Fitting a nanobody to a nuclear transport factor 2 family protein

This site asks a binder to cover aromatic and methionine side chains while also accommodating the charged groups around them, which are costly to strip of water without a partner. The target is a nuclear transport factor 2 family protein from an unclassified Pelagibacterium, possibly one domain of it. All structures and effects described here come from computation, not from experiment.

Target sequence: MKRAKSDFDAFFQSYVRAYNRSLGESVDVHGIRSHFSESFIAAGPGTVMTGDNDETFTETLQKGYAFYKSIGTRRMEVTSVEVTDIDEEHYLAKVGYQAQYEKDGEAIAIPFCVSYLLEERDGRLKVFGFVAGDEMELYRQHGLIER

Starting nanobody: QVQLVESGGGLVQAGGSLRLSCAVSGRTFSNYDTGWFRQAPGKEREFVATILSDINSPLYADSVKGRFTISRDTAKNMVFLQMNSLKIEDTALYYCAVERFYFLGGKVFLHEDTYWGQGTQVTVSS

Folding the sequences together gives this model.
Amino acid sequence: MKRAKSDFDAFFQSYVRAYNRSLGESVDVHGIRSHFSESFIAAGPGTVMTGDNDETFTETLQKGYAFYKSIGTRRMEVTSVEVTDIDEEHYLAKVGYQAQYEKDGEAIAIPFCVSYLLEERDGRLKVFGFVAGDEMELYRQHGLIER
Amino acid sequence: QVQLVESGGGLVQAGGSLRLSCAVSGRTFSNYDTGWFRQAPGKEREFVATILSDINSPLYADSVKGRFTISRDTAKNMVFLQMNSLKIEDTALYYCAVERFYFLGGKVFLHEDTYWGQGTQVTVSS
Repeated sequence: MKRAKSDFDAFFQSYVRAYNRSLGESVDVHGIRSHFSESFIAAGPGTVMTGDNDETFTETLQKGYAFYKSIGTRRMEVTSVEVTDIDEEHYLAKVGYQAQYEKDGEAIAIPFCVSYLLEERDGRLKVFGFVAGDEMELYRQHGLIER
Repeated sequence: QVQLVESGGGLVQAGGSLRLSCAVSGRTFSNYDTGWFRQAPGKEREFVATILSDINSPLYADSVKGRFTISRDTAKNMVFLQMNSLKIEDTALYYCAVERFYFLGGKVFLHEDTYWGQGTQVTVSS
């Protein structure tokens, strides 16, 4: 059965809320992990690898959110969601984000996009793959980390 | 194969200091992050500190920021964790880990080639 566009909007809003909570005092591990399938494919510049949605992912999330806070991340928001049906149970979502940072008293905003592969699982949407750009290079270009 | 040997754990009074060492054999550090995790009884293993090889910069968990300092001697293939102002809640088995972080974007970190030491016990008493 096809989903309404608003379901995808709600899915990514829910993900971003969990992301923003995780910039606080503790990582919202359940909120983040609930958006991912048991296994997923992650791709970026020059690489493809697999991830498992298990306790290894939990440990990685703790380190990852420590990094995001260390570069001054204040919040992230969804700016666009474009969905293409692959079949009755699989979707491609191109998602635009903007993240806000503060460094040395200056506010910095960085737009970026991620493409997601979504599946239907037990009546819920789950990410089973994604392709992202070079976020580390974006951080270097904006002076958030050293070259 | 990479091997990791931790040392420097022990019993210390709250407010005291300890310095943990990790000797890494097998491979050089140039392409890997080296750091520390800890596990208290009945709790999940948690991140403590690492040196991010991509930017050669330390990264700390909030709970240890300002009290712990990570450092590296690349020539000797050693990594150190200086722990000051120790608290009872710092009591844990401390693991040295070498891993390749693969930052893929989309706000997801993944890692591969993780190697763990056997751990060294730190016990902080009142």

Numbering runs sequentially along each chain and follows no antibody scheme. In the starting model, CDR3 supplies most of the contacts, with help from CDR1, CDR2 and the framework. Every edit is in the binder, and each step is built on and compared with the template, meaning the best design so far.

Step 1 is Y102H/V108P in CDR3. Tyr102 rests on target Met49, while Val108 touches target Phe36, Phe57 and Phe130 and hydrogen-bonds through its backbone to target Tyr68. The pair is predicted to be tolerated, without a gain, so the template stays. His102 keeps its contact. Pro108 keeps the phenylalanines and adds target Leu61 but loses the hydrogen bond, so packing may offset polar losses.

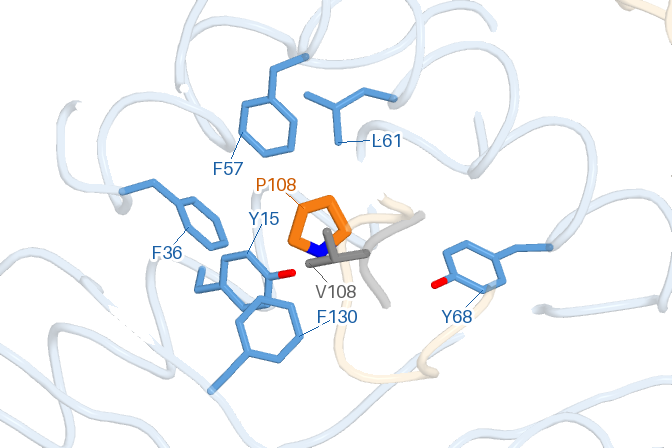
V108P, with the old side chain gray, the new one orange, and target residues including Phe36, Phe57, Leu61 and Tyr68 blue. Each close-up shows one of several predicted models, with close polar atoms joined by dashes; the text follows the consensus of the predictions, so the two can differ.

Step 2 makes T50I/F103I. Thr50 in CDR2 touches target Lys63, and Phe103 in CDR3 lies against target Tyr68, Glu135, Met136 and Tyr139. The computed effect is neutral, and neither edit is kept. Ile50 only grazes the lysine, while Ile103 settles on target Phe67 and Met136, suggesting that position 103 can manage without a ring.

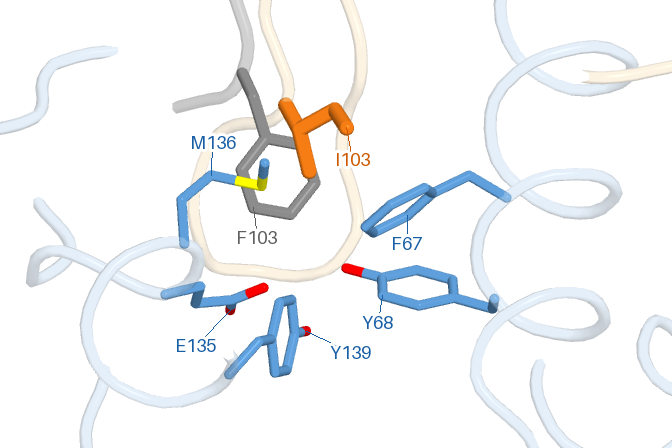
F103I beside target Phe67, Tyr68, Glu135, Met136 and Tyr139.

Step 3, L52R, replaces a CDR2 leucine that leans on target Phe67. It is predicted to be severely damaging and is dropped. No reliable binding arrangement emerges, so there are no new contacts to inspect. Placing a charge where a nonpolar side chain was packed is a plausible cause.

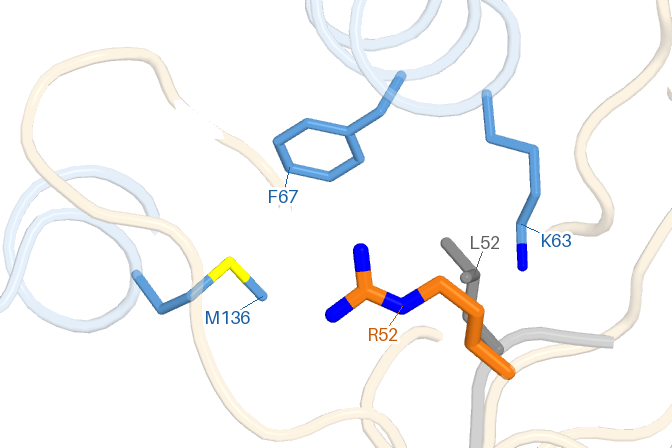
L52R with target Lys63, Phe67 and Met136.

Step 4 is L104I, at a CDR3 residue touching target Ala42 and Met49. The swap is predicted to be tolerated, and the template is unchanged. Ile104 also reaches target Ala43 and Phe130, but losses elsewhere, including binder Ile55's contact with target Ile145, may cancel the benefit.

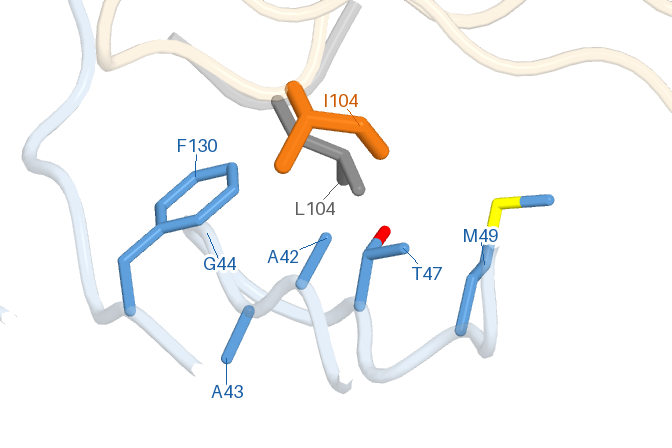
L104I among target Ala42, Ala43, Met49 and Phe130.

Step 5, E99D, shortens a CDR3 acid that forms a salt bridge with target Lys63. This is computed to be favorable, and Asp99 enters the template. The bridge survives, and binder Phe101 gains contact with target Gly64. The shorter side chain may hold the same charge pair with less flexibility to lose.

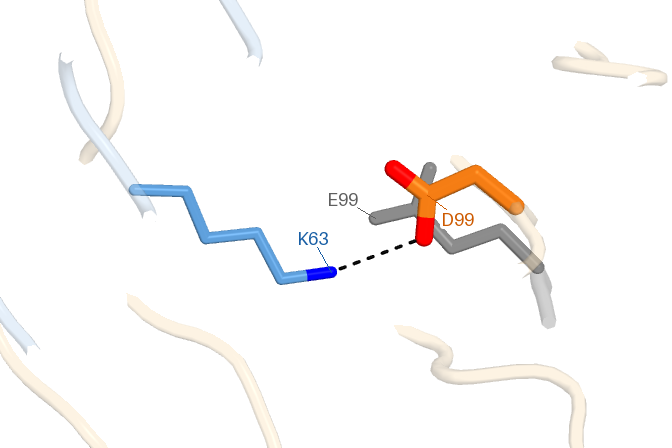
E99D next to target Lys63.

Step 6 is D33R in CDR1, where Asp33 also pairs with target Lys63. The edit is computed to be strongly unfavorable and is discarded. The complex cannot be modelled with confidence, but the likely trouble is that an attraction to the lysine becomes a repulsion.

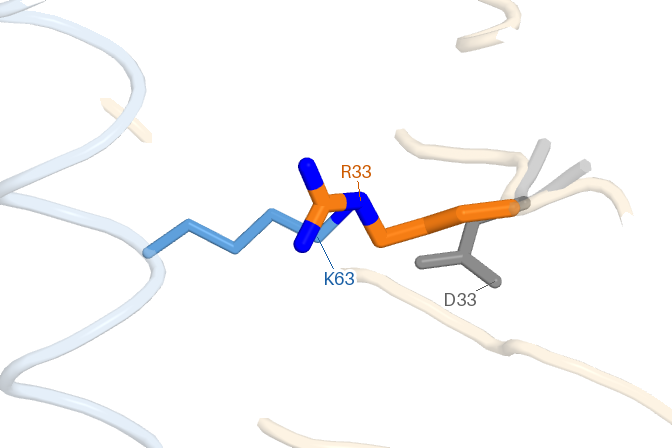
D33R laid onto the earlier design's pose, beside target Lys63.

Step 7, D54E, lengthens a CDR2 acid that, in the current template, only brushes target Met136 and Arg140. It is predicted to be advantageous and is carried forward. Glu54 packs against the methionine and forms a salt bridge with the arginine, so the extra methylene seems to supply the needed reach.

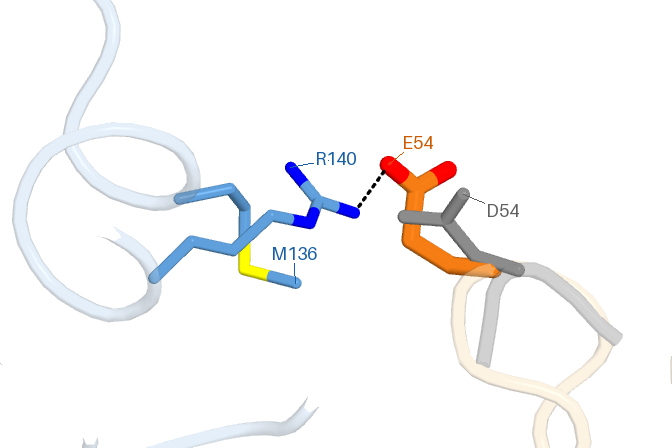
D54E with target Met136 and Arg140.

Step 8 makes F101L/F109L in CDR3. Phe101 touches target Thr60 and Lys63, and Phe109 touches target Gly64, Phe67 and Tyr68. Together the edits are predicted to be tolerated, leaving the template as it is. Leu101 retains the lysine contact, and Leu109 the glycine and tyrosine. Some packing goes, yet neither ring appears essential along this helix.

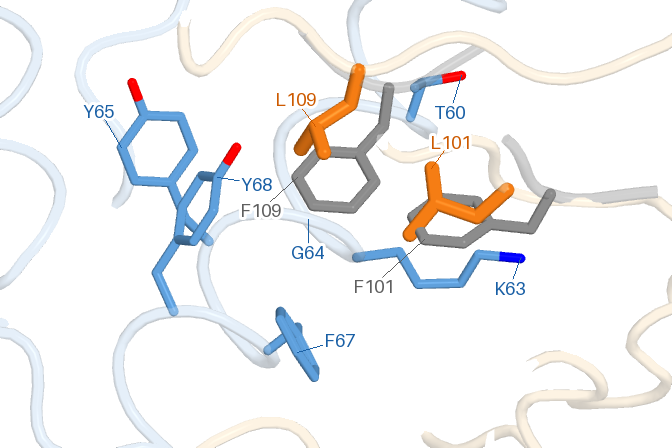
F101L and F109L against target Thr60, Lys63, Gly64, Phe67 and Tyr68.

Step 9 is L104F/H111S, also in CDR3. Leu104 now packs only against target Ala42, while His111 touches target Thr56 and Thr60 and hydrogen-bonds to the latter. The pair is computed to be favorable, and both edits join the template. Phe104 spreads across target strand residues Ala42, Ala43, Thr47, Met49 and Phe130, whereas Ser111 hardly reaches target Thr60. Broader coverage by the ring is an attractive explanation, though the edits are not tested separately.

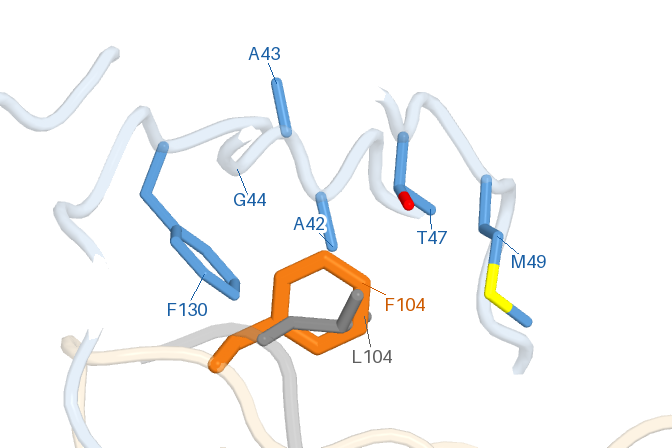
L104F with target Ala42, Ala43, Gly44, Thr47, Met49 and Phe130.

Step 10 combines L59K/F103Y. Leu59 in CDR2 covers target Ala66 and Phe67, and Phe103 now sits on target Phe67 and Met136. The combination is predicted to be highly damaging and is not kept. It yields no trustworthy pose. A lysine on that nonpolar patch is a reasonable suspect, but the new hydroxyl at 103 could contribute.

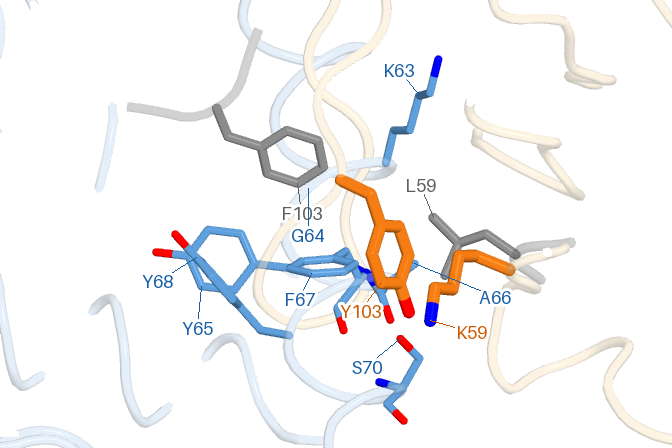
L59K and F103Y laid onto the earlier design's pose, near target Ala66, Phe67 and Tyr68.

Step 11, L110I, alters a CDR3 residue lying on target Phe40, Met49 and Gly51. It is computed to be unfavorable, so leucine stays. Ile110 loses the phenylalanine contact while keeping the others. Branching closer to the backbone probably fits less well here, despite similar hydrophobicity.

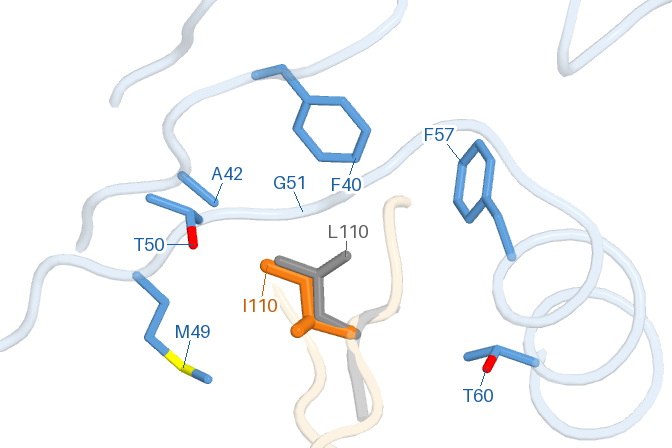
L110I among target Phe40, Met49, Gly51 and Phe57.

Step 12 is F109Y, at a ring that now contacts target Thr60, Leu61, Gly64, Tyr65 and Tyr68. The edit is predicted to be damaging and is set aside. Tyr109 gains hydrogen bonds with target Thr60 and Lys63 but leaves target Leu61, Tyr65 and Tyr68. The polar gains apparently fail to repay the lost packing.

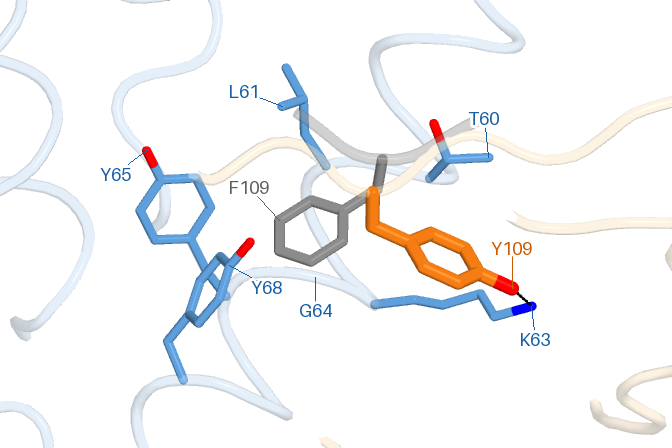
F109Y with target Thr60, Leu61, Lys63, Gly64, Tyr65 and Tyr68.

Step 13, F109P/E112S, changes the same phenylalanine along with CDR3's Glu112, which touches target Met49. This is predicted to be advantageous, and it becomes the template. Pro109 sits on target Thr60, Leu61 and Gly64, while Ser112 keeps only marginal contact with the methionine. Backbone hydrogen bonds appear from binder Gly105 to target Gly133 and from binder Lys107 to target Tyr68. Proline may steady a useful loop shape, although removing the acid could matter too.

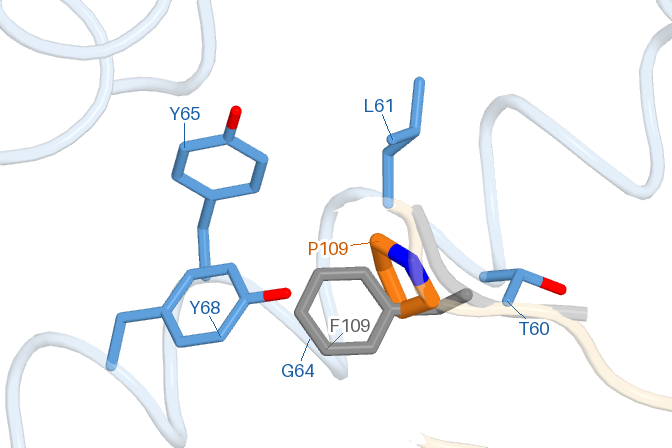
F109P alongside target Thr60, Leu61, Gly64, Tyr65 and Tyr68.

Step 14 makes E54G/S111Y. Glu54 engages target Met136 and Arg140, and Ser111 now hydrogen-bonds to target Thr60. The result is computed to be strongly unfavorable, and the template holds. Gly54 gives up both packing and salt bridge, while Tyr111 trades the hydrogen bond for packing against target Thr60 and Lys63. A cost from losing the acid would agree with step 7, but the bulky tyrosine may share the blame.

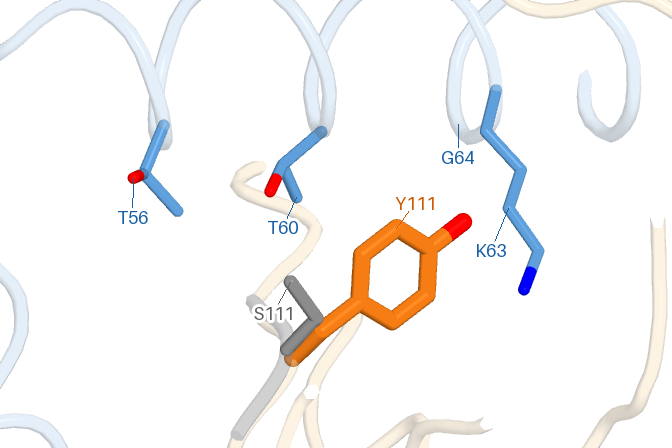
S111Y near target Thr56, Thr60, Lys63 and Gly64.

Step 15 is L52F/L59Y in CDR2. Both leucines touch target Phe67, and Leu59 also meets target Ala66. The edits are predicted to be tolerated but bring no advance and are not adopted. The old contacts persist, with Phe52 adding target Met136 and Tyr59 adding target Lys63. Given steps 3 and 10, this patch seems to accept larger rings more readily than positive charge.

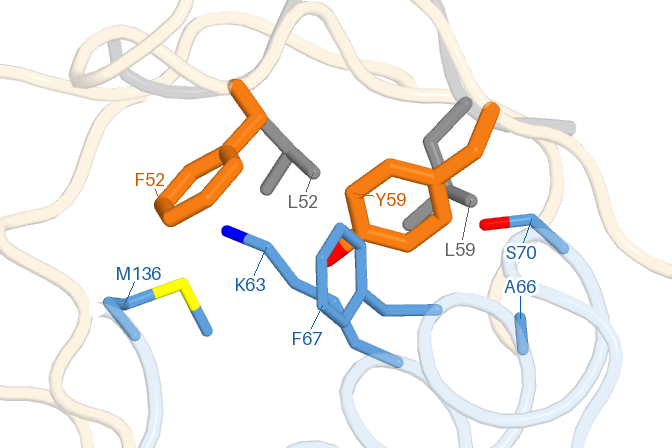
L52F and L59Y with target Lys63, Ala66, Phe67 and Met136.

Step 16, D33W, replaces the CDR1 acid that both packs against and pairs with target Lys63. It is predicted to be very damaging, so Asp33 remains. Trp33 still touches the lysine but cannot form the salt bridge. Together with D33R, this suggests a preference for a small acid, since both replacements add bulk and remove negative charge.

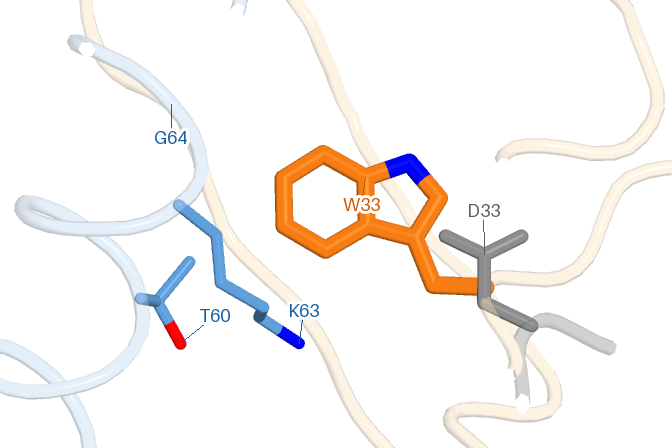
D33W beside target Thr60, Lys63 and Gly64.

Step 17 is F103L/K107L in CDR3. Phe103 touches target Phe67, Glu135 and Met136. Lys107 lies among target Tyr19, Tyr68, Met76 and Phe112, hydrogen-bonding to target Tyr101 and Tyr139. The pair is computed to be neutral and is not retained. Leu103 contacts target Phe67 and Tyr68. Leu107 loses the side-chain hydrogen bonds but keeps most of the packing and adds target Tyr97. New backbone hydrogen bonds along the loop may compensate.

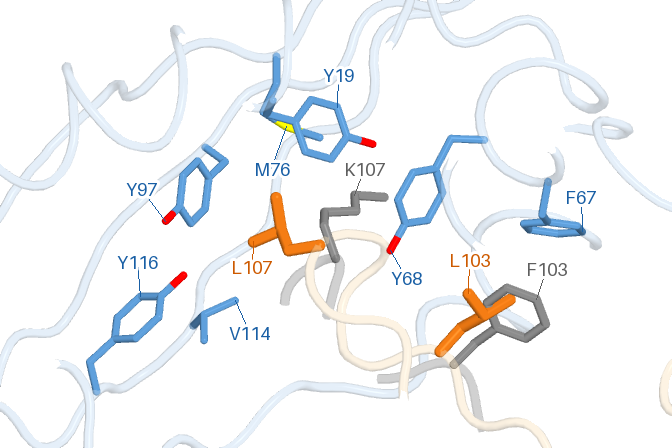
F103L and K107L among target Tyr19, Phe67, Tyr68, Met76 and Tyr97.

Step 18 makes F103Y/G106E. Phe103 has the contacts just described, and Gly106 in CDR3 lightly touches target Tyr15, Val114, Tyr116, Ala132 and Glu135. This is computed to be unfavorable and is dropped. Tyr103 keeps the same partners, and Glu106 packs against target Phe112, Val114 and Ala132 while hydrogen-bonding to the backbone of target Gly133. Binder Lys107 loses its backbone bond to target Tyr68. An acid in such nonpolar surroundings may be costly, but both variants carrying Tyr103 fare poorly, so the tyrosine cannot be cleared.

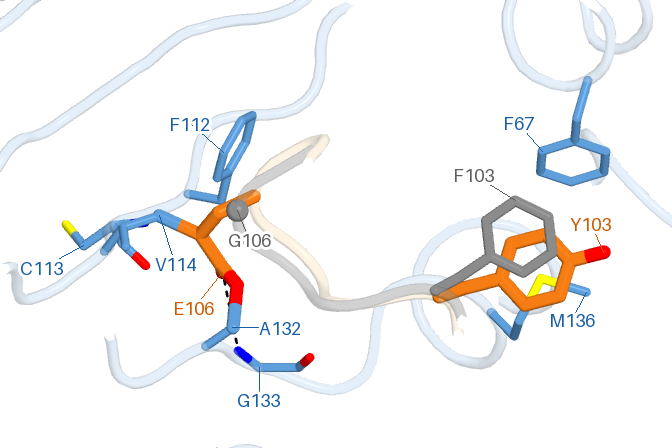
F103Y and G106E with target Phe67, Phe112, Val114, Ala132, Gly133 and Met136.

The best design overall is the template from step 13, carrying D54E/E99D/L104F/F109P/H111S/E112S. It is computed to be far more favorable than the start, and its interface is modelled with confidence.

Final sequence: QVQLVESGGGLVQAGGSLRLSCAVSGRTFSNYDTGWFRQAPGKEREFVATILSEINSPLYADSVKGRFTISRDTAKNMVFLQMNSLKIEDTALYYCAVDRFYFFGGKVPLSSDTYWGQGTQVTVSS

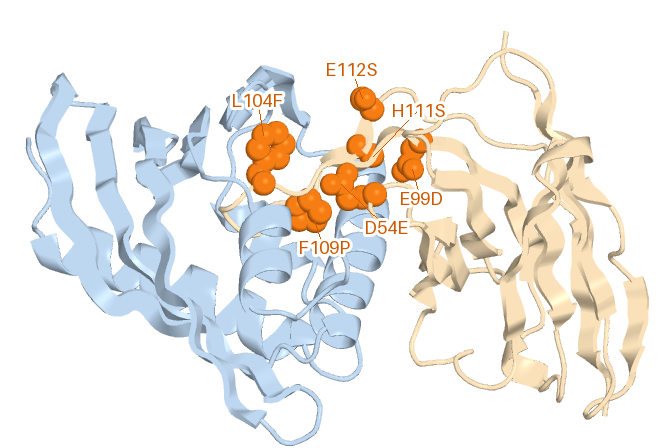
The whole final complex, with the target pale blue, the binder pale orange, and side chains that differ from the start as orange spheres.

For this target, the predictions favor acids of suitable length facing its basic residues: binder Asp33 and Asp99 at target Lys63, and binder Glu54 at target Arg140. The framework adds salt bridges from Arg45 to target Glu59 and from Asp62 to target Lys69, though no step tests them.

They also favor a well-fitted nonpolar CDR3. Binder Phe104 covers the strands, Val108 sits among the target's phenylalanines, Leu110 reaches target Phe40, and Pro109 lies against the helix. Phe104 and Pro109 are supported only alongside their companion edits, Ser111 and Ser112. Binder positions 52 and 59 suit leucine or an aromatic ring over target Phe67, while 101, 103 and 107 accept aliphatic replacements in the combinations tried.

The predictions argue against arginine at binder position 52, bulky replacements for Asp33, isoleucine at 110 and tyrosine at 109. With less certainty about which edit is responsible, they also disfavor L59K/F103Y, E54G/S111Y and F103Y/G106E. Extra contacts alone often bring no predicted gain, so the better guide is whether a side chain matches the local charge and shape without disturbing its neighbors.